Interviewer: How does a small helical binder grip a surface that mixes charged side chains, aromatic rings and glycines that offer only backbone? That is the problem at this site on a flavin reductase family protein from Emcibacteraceae.

The target sequence is: MMEKALAGAMRRYASSVSVVSCRDRDGNCYAVTATAVSSVSFDPPSMLVCLNRKTALADVLVKVEEFAINFLNSNQVAVSNDCAGGRKAGERVEAENWNMEGDGTPTLKGAQAVILCRRTENHTYGSHEIFIGDVVDVEIEEKVDPLIYLNGQYGTFSPFPAAE

The starting 88-residue minibinder is: MLDALYEFAKENGENMALDQALGVVETVENGEEPTENDVEALELAISYVENKLDDEETEDPETYEFFLEFFQELLEYVEEQVAEQAAQ

Folding the sequences together gives this model.
């Protein structure tokens, strides 16, 4: 009963779509589509992501310190779908869409923003792991054109007309 | 069917592919007109389930086979509805 009520409420909650990415100590790359992302503080600059503990990325991120939060552009639905399960986990991060050279954290080409974080805390609650990271680098796309998720659907942001 | 799919999504970590499929089922059960986005959502859900069935470590493949067939049948229905709208 309460689970269905909460699910119904969350259908009405609009979110920007992100992909969280990291690299393990063996060099394997991971990416997962996520909407449970928030800033925490600006003193220090910090971010929060909430990931289901069943994801491979959540298991890796408890062990490694660096991850990236990639805010998707409205034209990156395919990346979102791939990282939500449309592509096998080991195939999601690839050189066409990702900066993955070297031993650093993979980052998404053409993203609205890329926020590189160092995990400082993680906490288990229920089915999920909450990660908090201090921001170590930020890259921003000039045009604000985010991919939005609402009521089980992708969309774009369209502000109200001034004369309405 | 919505309750069964909700439980299936929970067992699969409440991922966004199955969450989108839940949205399509709600649209159809409420009598709302589906869109091309609903077609894409079902195609994603099918890909997700096919990838899970290719994984030999996946437990309970019969449940994944059930939902694969369900999503395929629903996709056919949704595609017909979207094509009918385009013809109007």
């Amino acid at each position: 009963m309460m689970e269905k009520a909460l699910a119904g409420a969350m259908r009405r909650y609009a979110s920007s779509v992100s992909v969280v990415s990291c690299r393990d100590r063996d060099g394997n790359c991971y990416a997962v589509t996520a909407t449970a992302v928030s800033s925490v503080s600006f003193d220090p600059p910090s971010m929060l992501v909430c990931l289901n503990r069943k994801t491979a990325l959540a298991d890796v991120l408890v062990k490694v310190e660096e991850f990236a939060i990639n805010f998707l552009n409205s034209n990156q639905v395919a990346v979102s779908n791939d990282c939500a399960g449309g592509r096998k986990a080991g195939e999601r991060v690839e050189a066409e869409n990702w900066n993955m050279e070297g031993d650093g954290t993979p980052t998404l080409k053409g993203a609205q923003a890329v926020i590189l974080c160092r995990r400082t805390e993680n906490h288990t609650y229920g089915s999920h792991e909450i990660f908090i990271g201090d921001v170590v680098d930020v890259e921003i796309e000039e045009k604000v054109d985010p991919l939005i998720y609402l009521n089980g659907q992708y969309g774009t942001f369209s502000p109200f007309p001034a004369a309405e | 069917m919505l309750d069964a799919l909700y439980e299936f999504a929970k067992e699969n970590g409440e991922n966004m592919a199955l969450d989108q499929a839940l949205g399509v089922v709600e649209t159809v059960e409420n009598g709302e007109e589906p869109t091309e986005n609903d077609v894409e959502a079902l195609e994603l859900a099918i890909s997700y389930v096919e990838n899970k069935l290719d994984d030999e470590e996946t437990e309970d493949p019969e449940t994944y086979e059930f939902f694969l067939e369900f999503f395929q049948e629903l996709l056919e229905y949704v595609e017909e509805q979207v094509a009918e709208q385009a013809a109007q």

Designer: Each part of that surface calls for different chemistry. All the structures and effects on binding here come from computational prediction, and none is measured. Each trial makes substitutions in the parent, the best binder so far, and is compared with it.

Interviewer: The first trial pairs Leu22Ile with Leu44Tyr. Leu22, in binder helix 2, grazes the target's Arg11, while Leu44, in helix 3, rests on the target's Asn81. What happens?

Designer: Computed binding goes down. Both new residues keep the old contacts, while binder Tyr6 loses its packing on the target's Glu3. The larger ring finds no new partner, but neither substitution can be blamed alone.

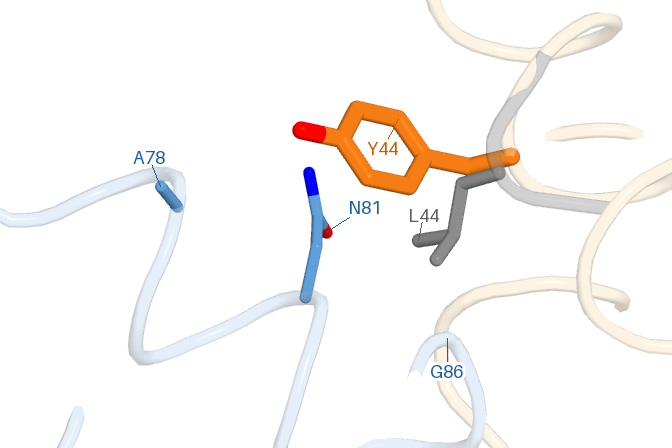
Leu44Tyr near target Ala78, Asn81 and Gly86, with the old side chain gray, the new one orange and target residues blue. Only one of the repeated predictions is pictured each time, with dashes for its possible hydrogen bonds; the description keeps to bonds found in a majority of the models.

Interviewer: What about Gln20Leu, Leu22Trp and Leu44Gln together? Gln20, in helix 2, lies against the target's Tyr149.

Designer: This is expected to be a much weaker binder. No reliable bound arrangement emerges, so there are no contacts to explain the loss.

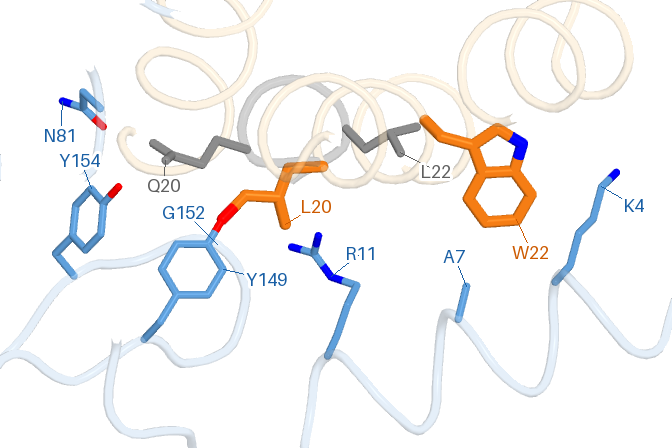
Gln20Leu and Leu22Trp, with target Arg11, Asn81 and Tyr149.

Interviewer: Asp19, in helix 2, forms a salt bridge and a backbone hydrogen bond with the target's Arg11, and a hydrogen bond with its Tyr149. How does Asp19Ser fare?

Designer: Computed binding drops. Serine only brushes those two residues. It is shorter and uncharged, so it probably cannot replace a carboxylate that holds both partners at once.

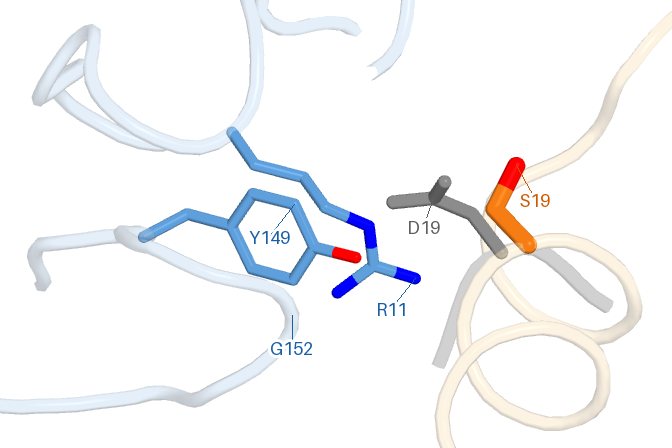
Asp19Ser, with target Arg11, Tyr149 and Gly152.

Interviewer: One turn along, Gly23 makes only glancing contact with the target's Arg11. What does Gly23Tyr do?

Designer: Computed binding goes up, and this becomes the parent. The tyrosine packs against the target's Asn151 and Gln153 and hydrogen-bonds to Gln153. It seems to fill space that glycine leaves empty, with a polar tip suited to an amide-bearing patch.

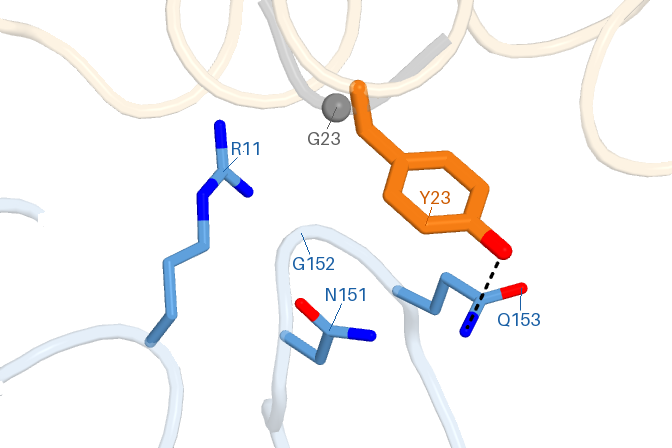
Gly23Tyr, with target Arg11, Asn151, Gly152 and Gln153.

Interviewer: Next come Asp19Glu and Gln20Val, at the residues that hold the target's Arg11 and Tyr149.

Designer: Computed binding falls sharply. Val20 still meets Tyr149, but Glu19 loses the aspartate's bonds. Binder Tyr23 shifts from the target's Gln153 to Arg11, and binder Met16 leaves the target's Thr33. Glutamate's extra carbon may misplace the charge, though valine could share the blame.

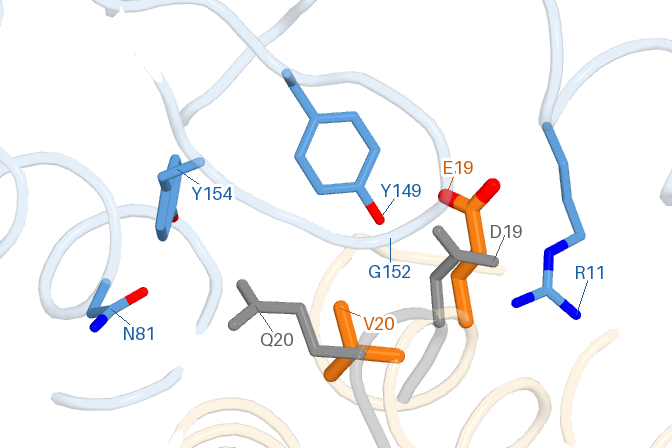
Asp19Glu and Gln20Val, with target Arg11, Asn81 and Tyr149.

Interviewer: And Gln20Val with Leu44Asp and Asn51Asp? Gln20 and Leu44 touch the target's Tyr149 and Asn81. Asn51, in helix 3, hydrogen-bonds to the backbone of the target's Gly85 and leans on its Lys88.

Designer: The result is expected to be a far weaker binder, with no dependable placement on the target. Aspartate lacks asparagine's hydrogen-bond donor, which might matter beside that backbone, but the three effects cannot be separated.

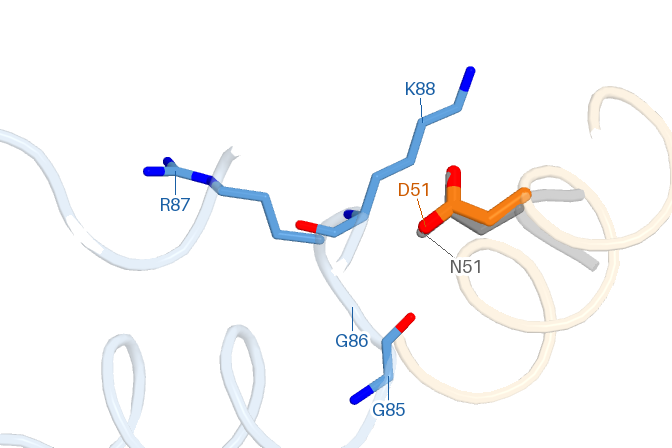
Asn51Asp, with target Gly85, Gly86, Arg87 and Lys88.

Interviewer: Take Ala17Leu, Gln20Trp and Tyr48Leu. In helix 2, Ala17 skims the target's Ala84 and Gln20 meets its Tyr149. In helix 3, Tyr48 covers its Gly85.

Designer: Computed binding goes down steeply, and again the complex is too uncertain to read. Crowding from two larger side chains is possible, as is the loss of a flat ring over glycine.

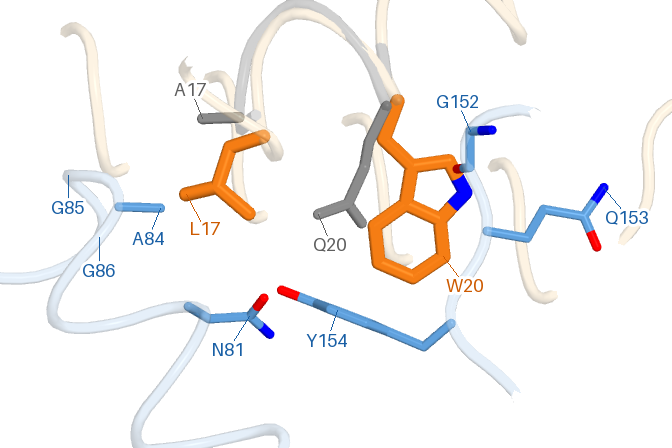
Ala17Leu and Gln20Trp, with target Asn81, Ala84 and Tyr154.

Interviewer: How about Lys10His with Tyr48Trp? Lys10, in helix 1, forms a salt bridge with the target's Glu3, and Tyr48 sits on that same Gly85.

Designer: That pair is expected to make a weaker binder. His10 finds no lasting contact, and Trp48 simply keeps the packing on Gly85. A contact is lost with nothing in return, which may account for the drop.

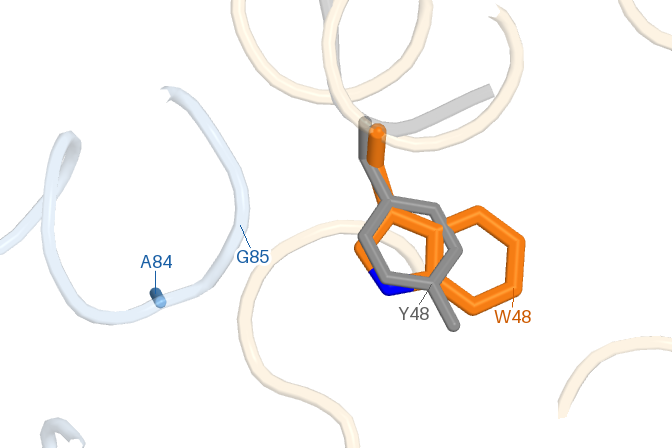
Tyr48Trp, with target Ala84 and Gly85.

Interviewer: Now Asn15Glu and Asn51Ser. Asn15, in a binder loop, lightly touches the target's Ala84, while Asn51 engages its Gly85 and Lys88.

Designer: Computed binding goes down a long way. Glu15 gains a salt bridge to the target's Arg92, but Ser51 loses the hydrogen bond to Gly85, and binder Asp54 loses its packing and salt bridge with Lys88. Serine may be too short to secure this loop, although it is not tested alone.

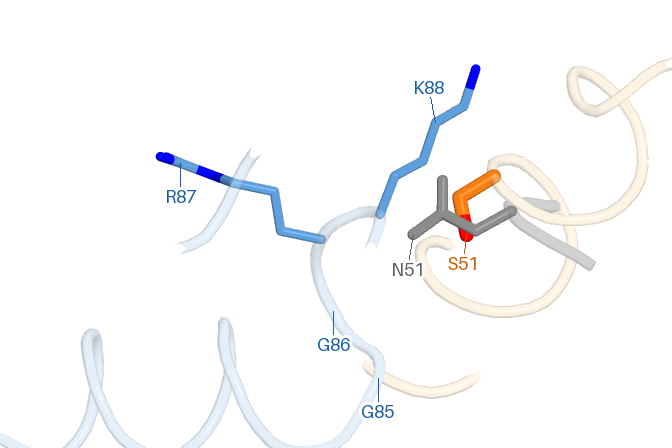
Asn51Ser, with target Gly85, Gly86, Arg87 and Lys88.

Interviewer: What if the only substitution is Leu44Glu, against the target's Asn81?

Designer: It is expected to be a weaker binder. Glu44 still packs on Asn81, and binder Asn15 even gains a hydrogen bond to the backbone of the target's Ala84. The contacts don't explain the drop, but partly burying an unpaired charge may be costly.

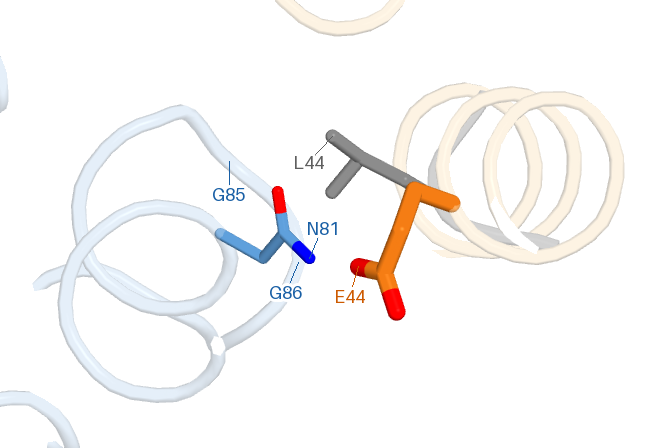
Leu44Glu, with target Asn81, Gly85 and Gly86.

Interviewer: Consider Asp19Asn, Leu44Tyr and Tyr48Arg. The old residues bond to the target's Arg11 and Tyr149, touch its Asn81, and cover its Gly85, respectively.

Designer: Computed binding suffers a large fall. Tyr44 spreads over the target's Asn81, Ala84 and Gly86 and hydrogen-bonds to the Ala84 backbone, and Arg48 stays on Gly85. Asn19, however, keeps none of the aspartate's bonds. That loss is a plausible cause, given the serine result.

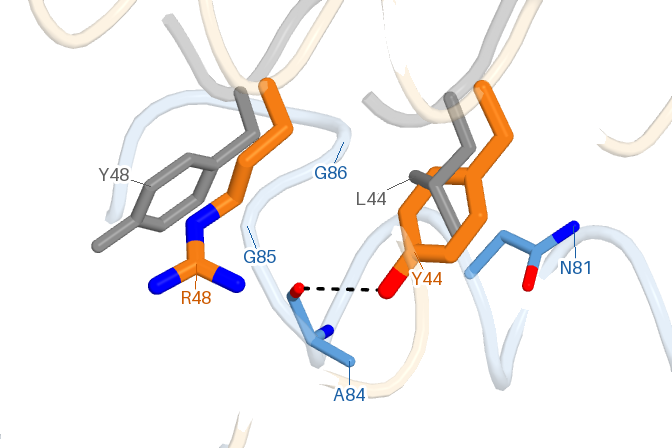
Leu44Tyr and Tyr48Arg, with target Asn81, Ala84, Gly85 and Gly86.

Interviewer: And Tyr6Trp, Leu22Ile and Leu44Phe? In this parent, Tyr6 in helix 1 packs against the target's Lys4, Leu22 grazes its Arg11, and Leu44 meets its Asn81.

Designer: This is expected to be a stronger binder, and all three carry forward. Trp6 contacts the target's Glu3 as well as Lys4, Phe44 covers its Asn81, Ala84 and Gly86, and Ile22 remains peripheral. Broader ring packing may be the reason. The credit stays shared, especially as the similar Tyr44 appears in two losing combinations.

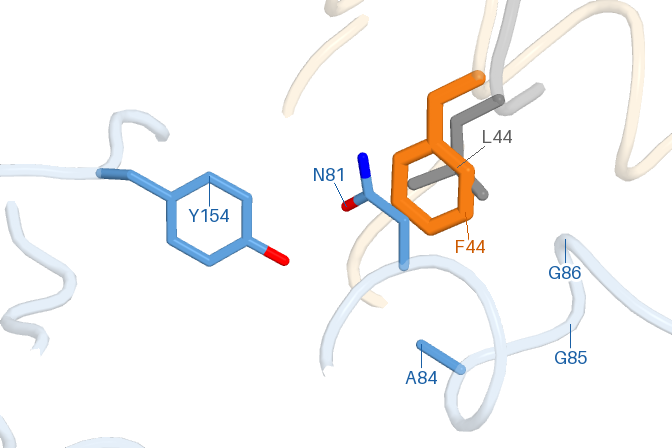
Leu44Phe, with target Asn81, Ala84, Gly86 and Tyr154.

Interviewer: Asp3, in helix 1, makes a salt bridge with the target's Lys4. Does Asp3Glu matter?

Designer: Computed binding is essentially unchanged, and the parent stays. Glutamate makes the same bridge, probably because the flexible lysine can accommodate either length.

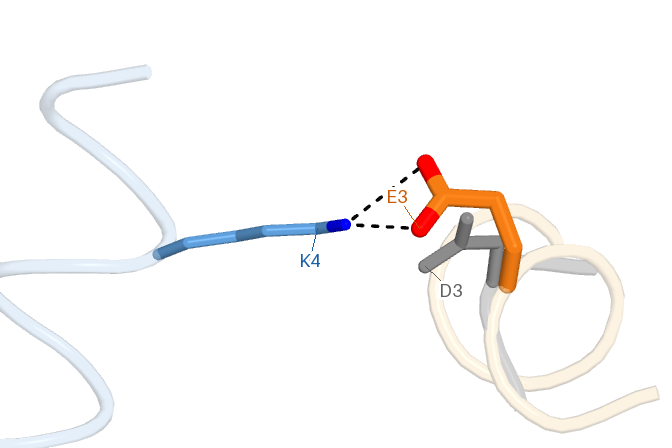
Asp3Glu, with target Lys4.

Interviewer: In the same helix come Glu7Asp and Lys10Val. Glu7 has no persistent contact, and Lys10 pairs with the target's Glu3.

Designer: Computed binding rises, giving a new parent with both. Asp7 packs and forms a salt bridge with the target's Lys4, while Val10 packs on its Glu3 and Lys4. Binder Trp6 moves from Glu3 onto the target's Ala7 and Arg11. Binder Asp3 loses its bridge, and binder Glu11 its backbone hydrogen bond to the target's Lys54. The shorter side chains may let the two helices nest more closely. Evidently the Lys10 bridge is dispensable when other contacts replace it.

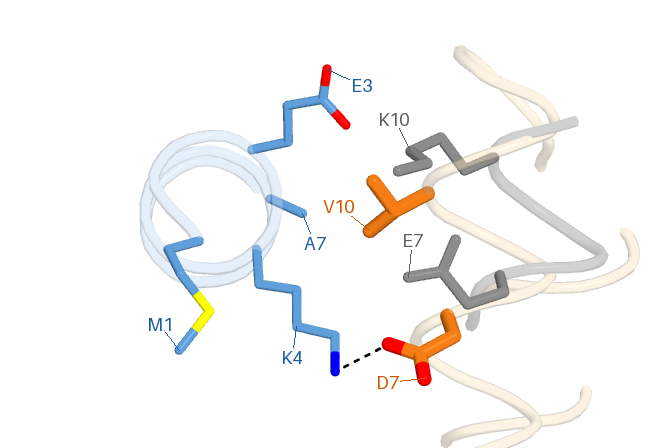
Glu7Asp and Lys10Val, with target Glu3, Lys4 and Ala7.

Interviewer: Tyr23 now lies on the target's Gly152 and Gln153, hydrogen-bonding to the latter. What comes of Tyr23Leu?

Designer: Computed binding goes down heavily. Leucine touches the target's Arg11 and Gly152 but loses Gln153, and binder Val10 slips off the target's Lys4. Together with the glycine comparison, this suggests that the position needs tyrosine's reach, ring or hydroxyl, beyond simple hydrophobic bulk.

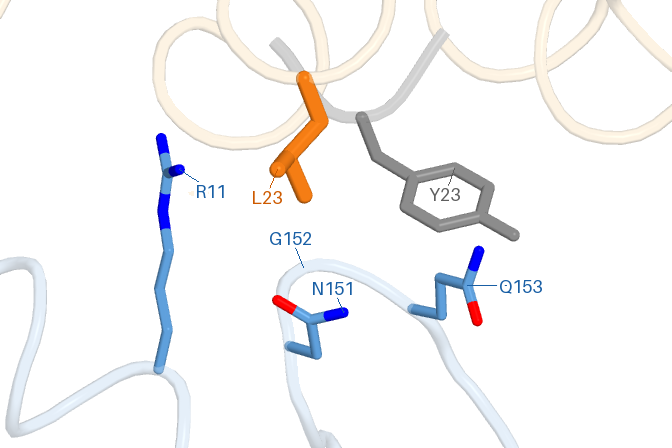
Tyr23Leu, with target Arg11, Gly152 and Gln153.

Interviewer: What of Asp7Asn with Gln20Phe? Asp7 pairs with the target's Lys4. Gln20 now hydrogen-bonds to its Asn81 and packs on its Tyr149 and Tyr154.

Designer: The design is expected to be a weaker binder. Asn7 has no stable contact. Phe20 keeps both tyrosines and adds the target's Gly152 and Gln153, but gives up the bond to Asn81. Binder Asp19 gains packing on the target's Arg11 as binder Trp6 loses it. The added packing apparently does not repay the lost polar bonds.

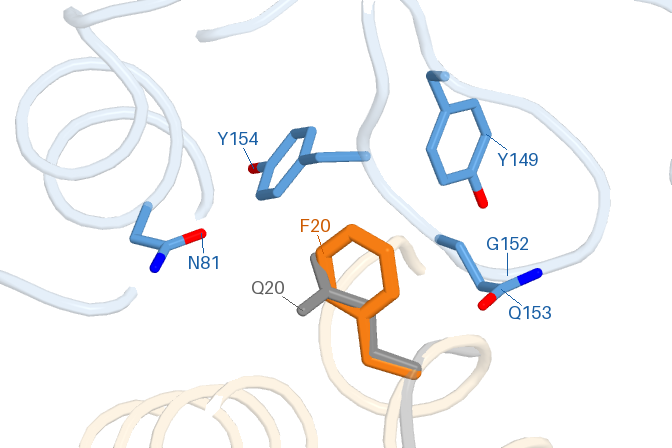
Gln20Phe, with target Asn81, Tyr149, Gln153 and Tyr154.

Interviewer: Which design is best overall?

Designer: The one carrying Tyr6Trp, Glu7Asp, Lys10Val, Leu22Ile, Gly23Tyr and Leu44Phe. It is expected to be a much stronger binder than the start, and its interface is predicted with confidence.

Its sequence is: MLDALWDFAVENGENMALDQAIYVVETVENGEEPTENDVEALEFAISYVENKLDDEETEDPETYEFFLEFFQELLEYVEEQVAEQAAQ

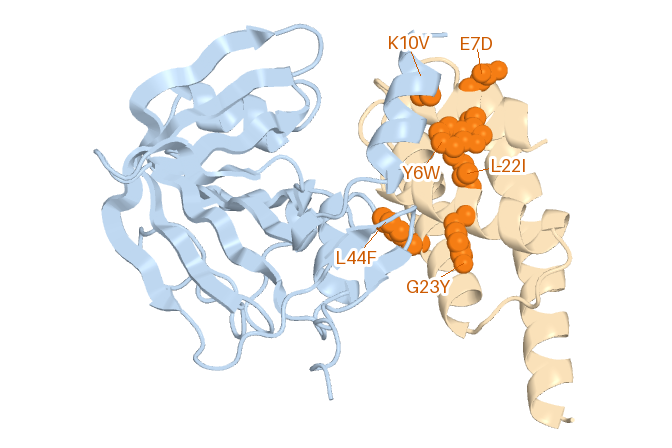
The final complex, with the target pale blue, the binder pale orange and side chains that differ from the start as orange spheres.

Interviewer: So what does this target want from a binder?

Designer: In binder helix 2, the predictions favor Asp19 holding the target's Arg11 and Tyr149, and Tyr23 reaching its Gln153. Single substitutions support both. Around them, hydrophobic Met16 and the Gln20 amide pack on the target's Tyr149 and Tyr154, and Glu26 adds a salt bridge to Arg11.

In helix 3, they favor rings at 44 and 48 over the target's Asn81 to Gly86 stretch, Asn51 bonding to the glycine backbone, and acidic Asp54 beside the target's Lys88. In helix 1, they favor Trp6, Asp7 and Val10 as a set against the target's Glu3, Lys4, Ala7 and Arg11, while position 3 accepts either acid in the parent tested.

They argue against replacing Asp19, putting leucine at 23 or placing an acid at 44. Every replacement of Gln20, Tyr48 or Asn51 also lowers computed binding, though always alongside other substitutions, so the case for keeping those is less certain.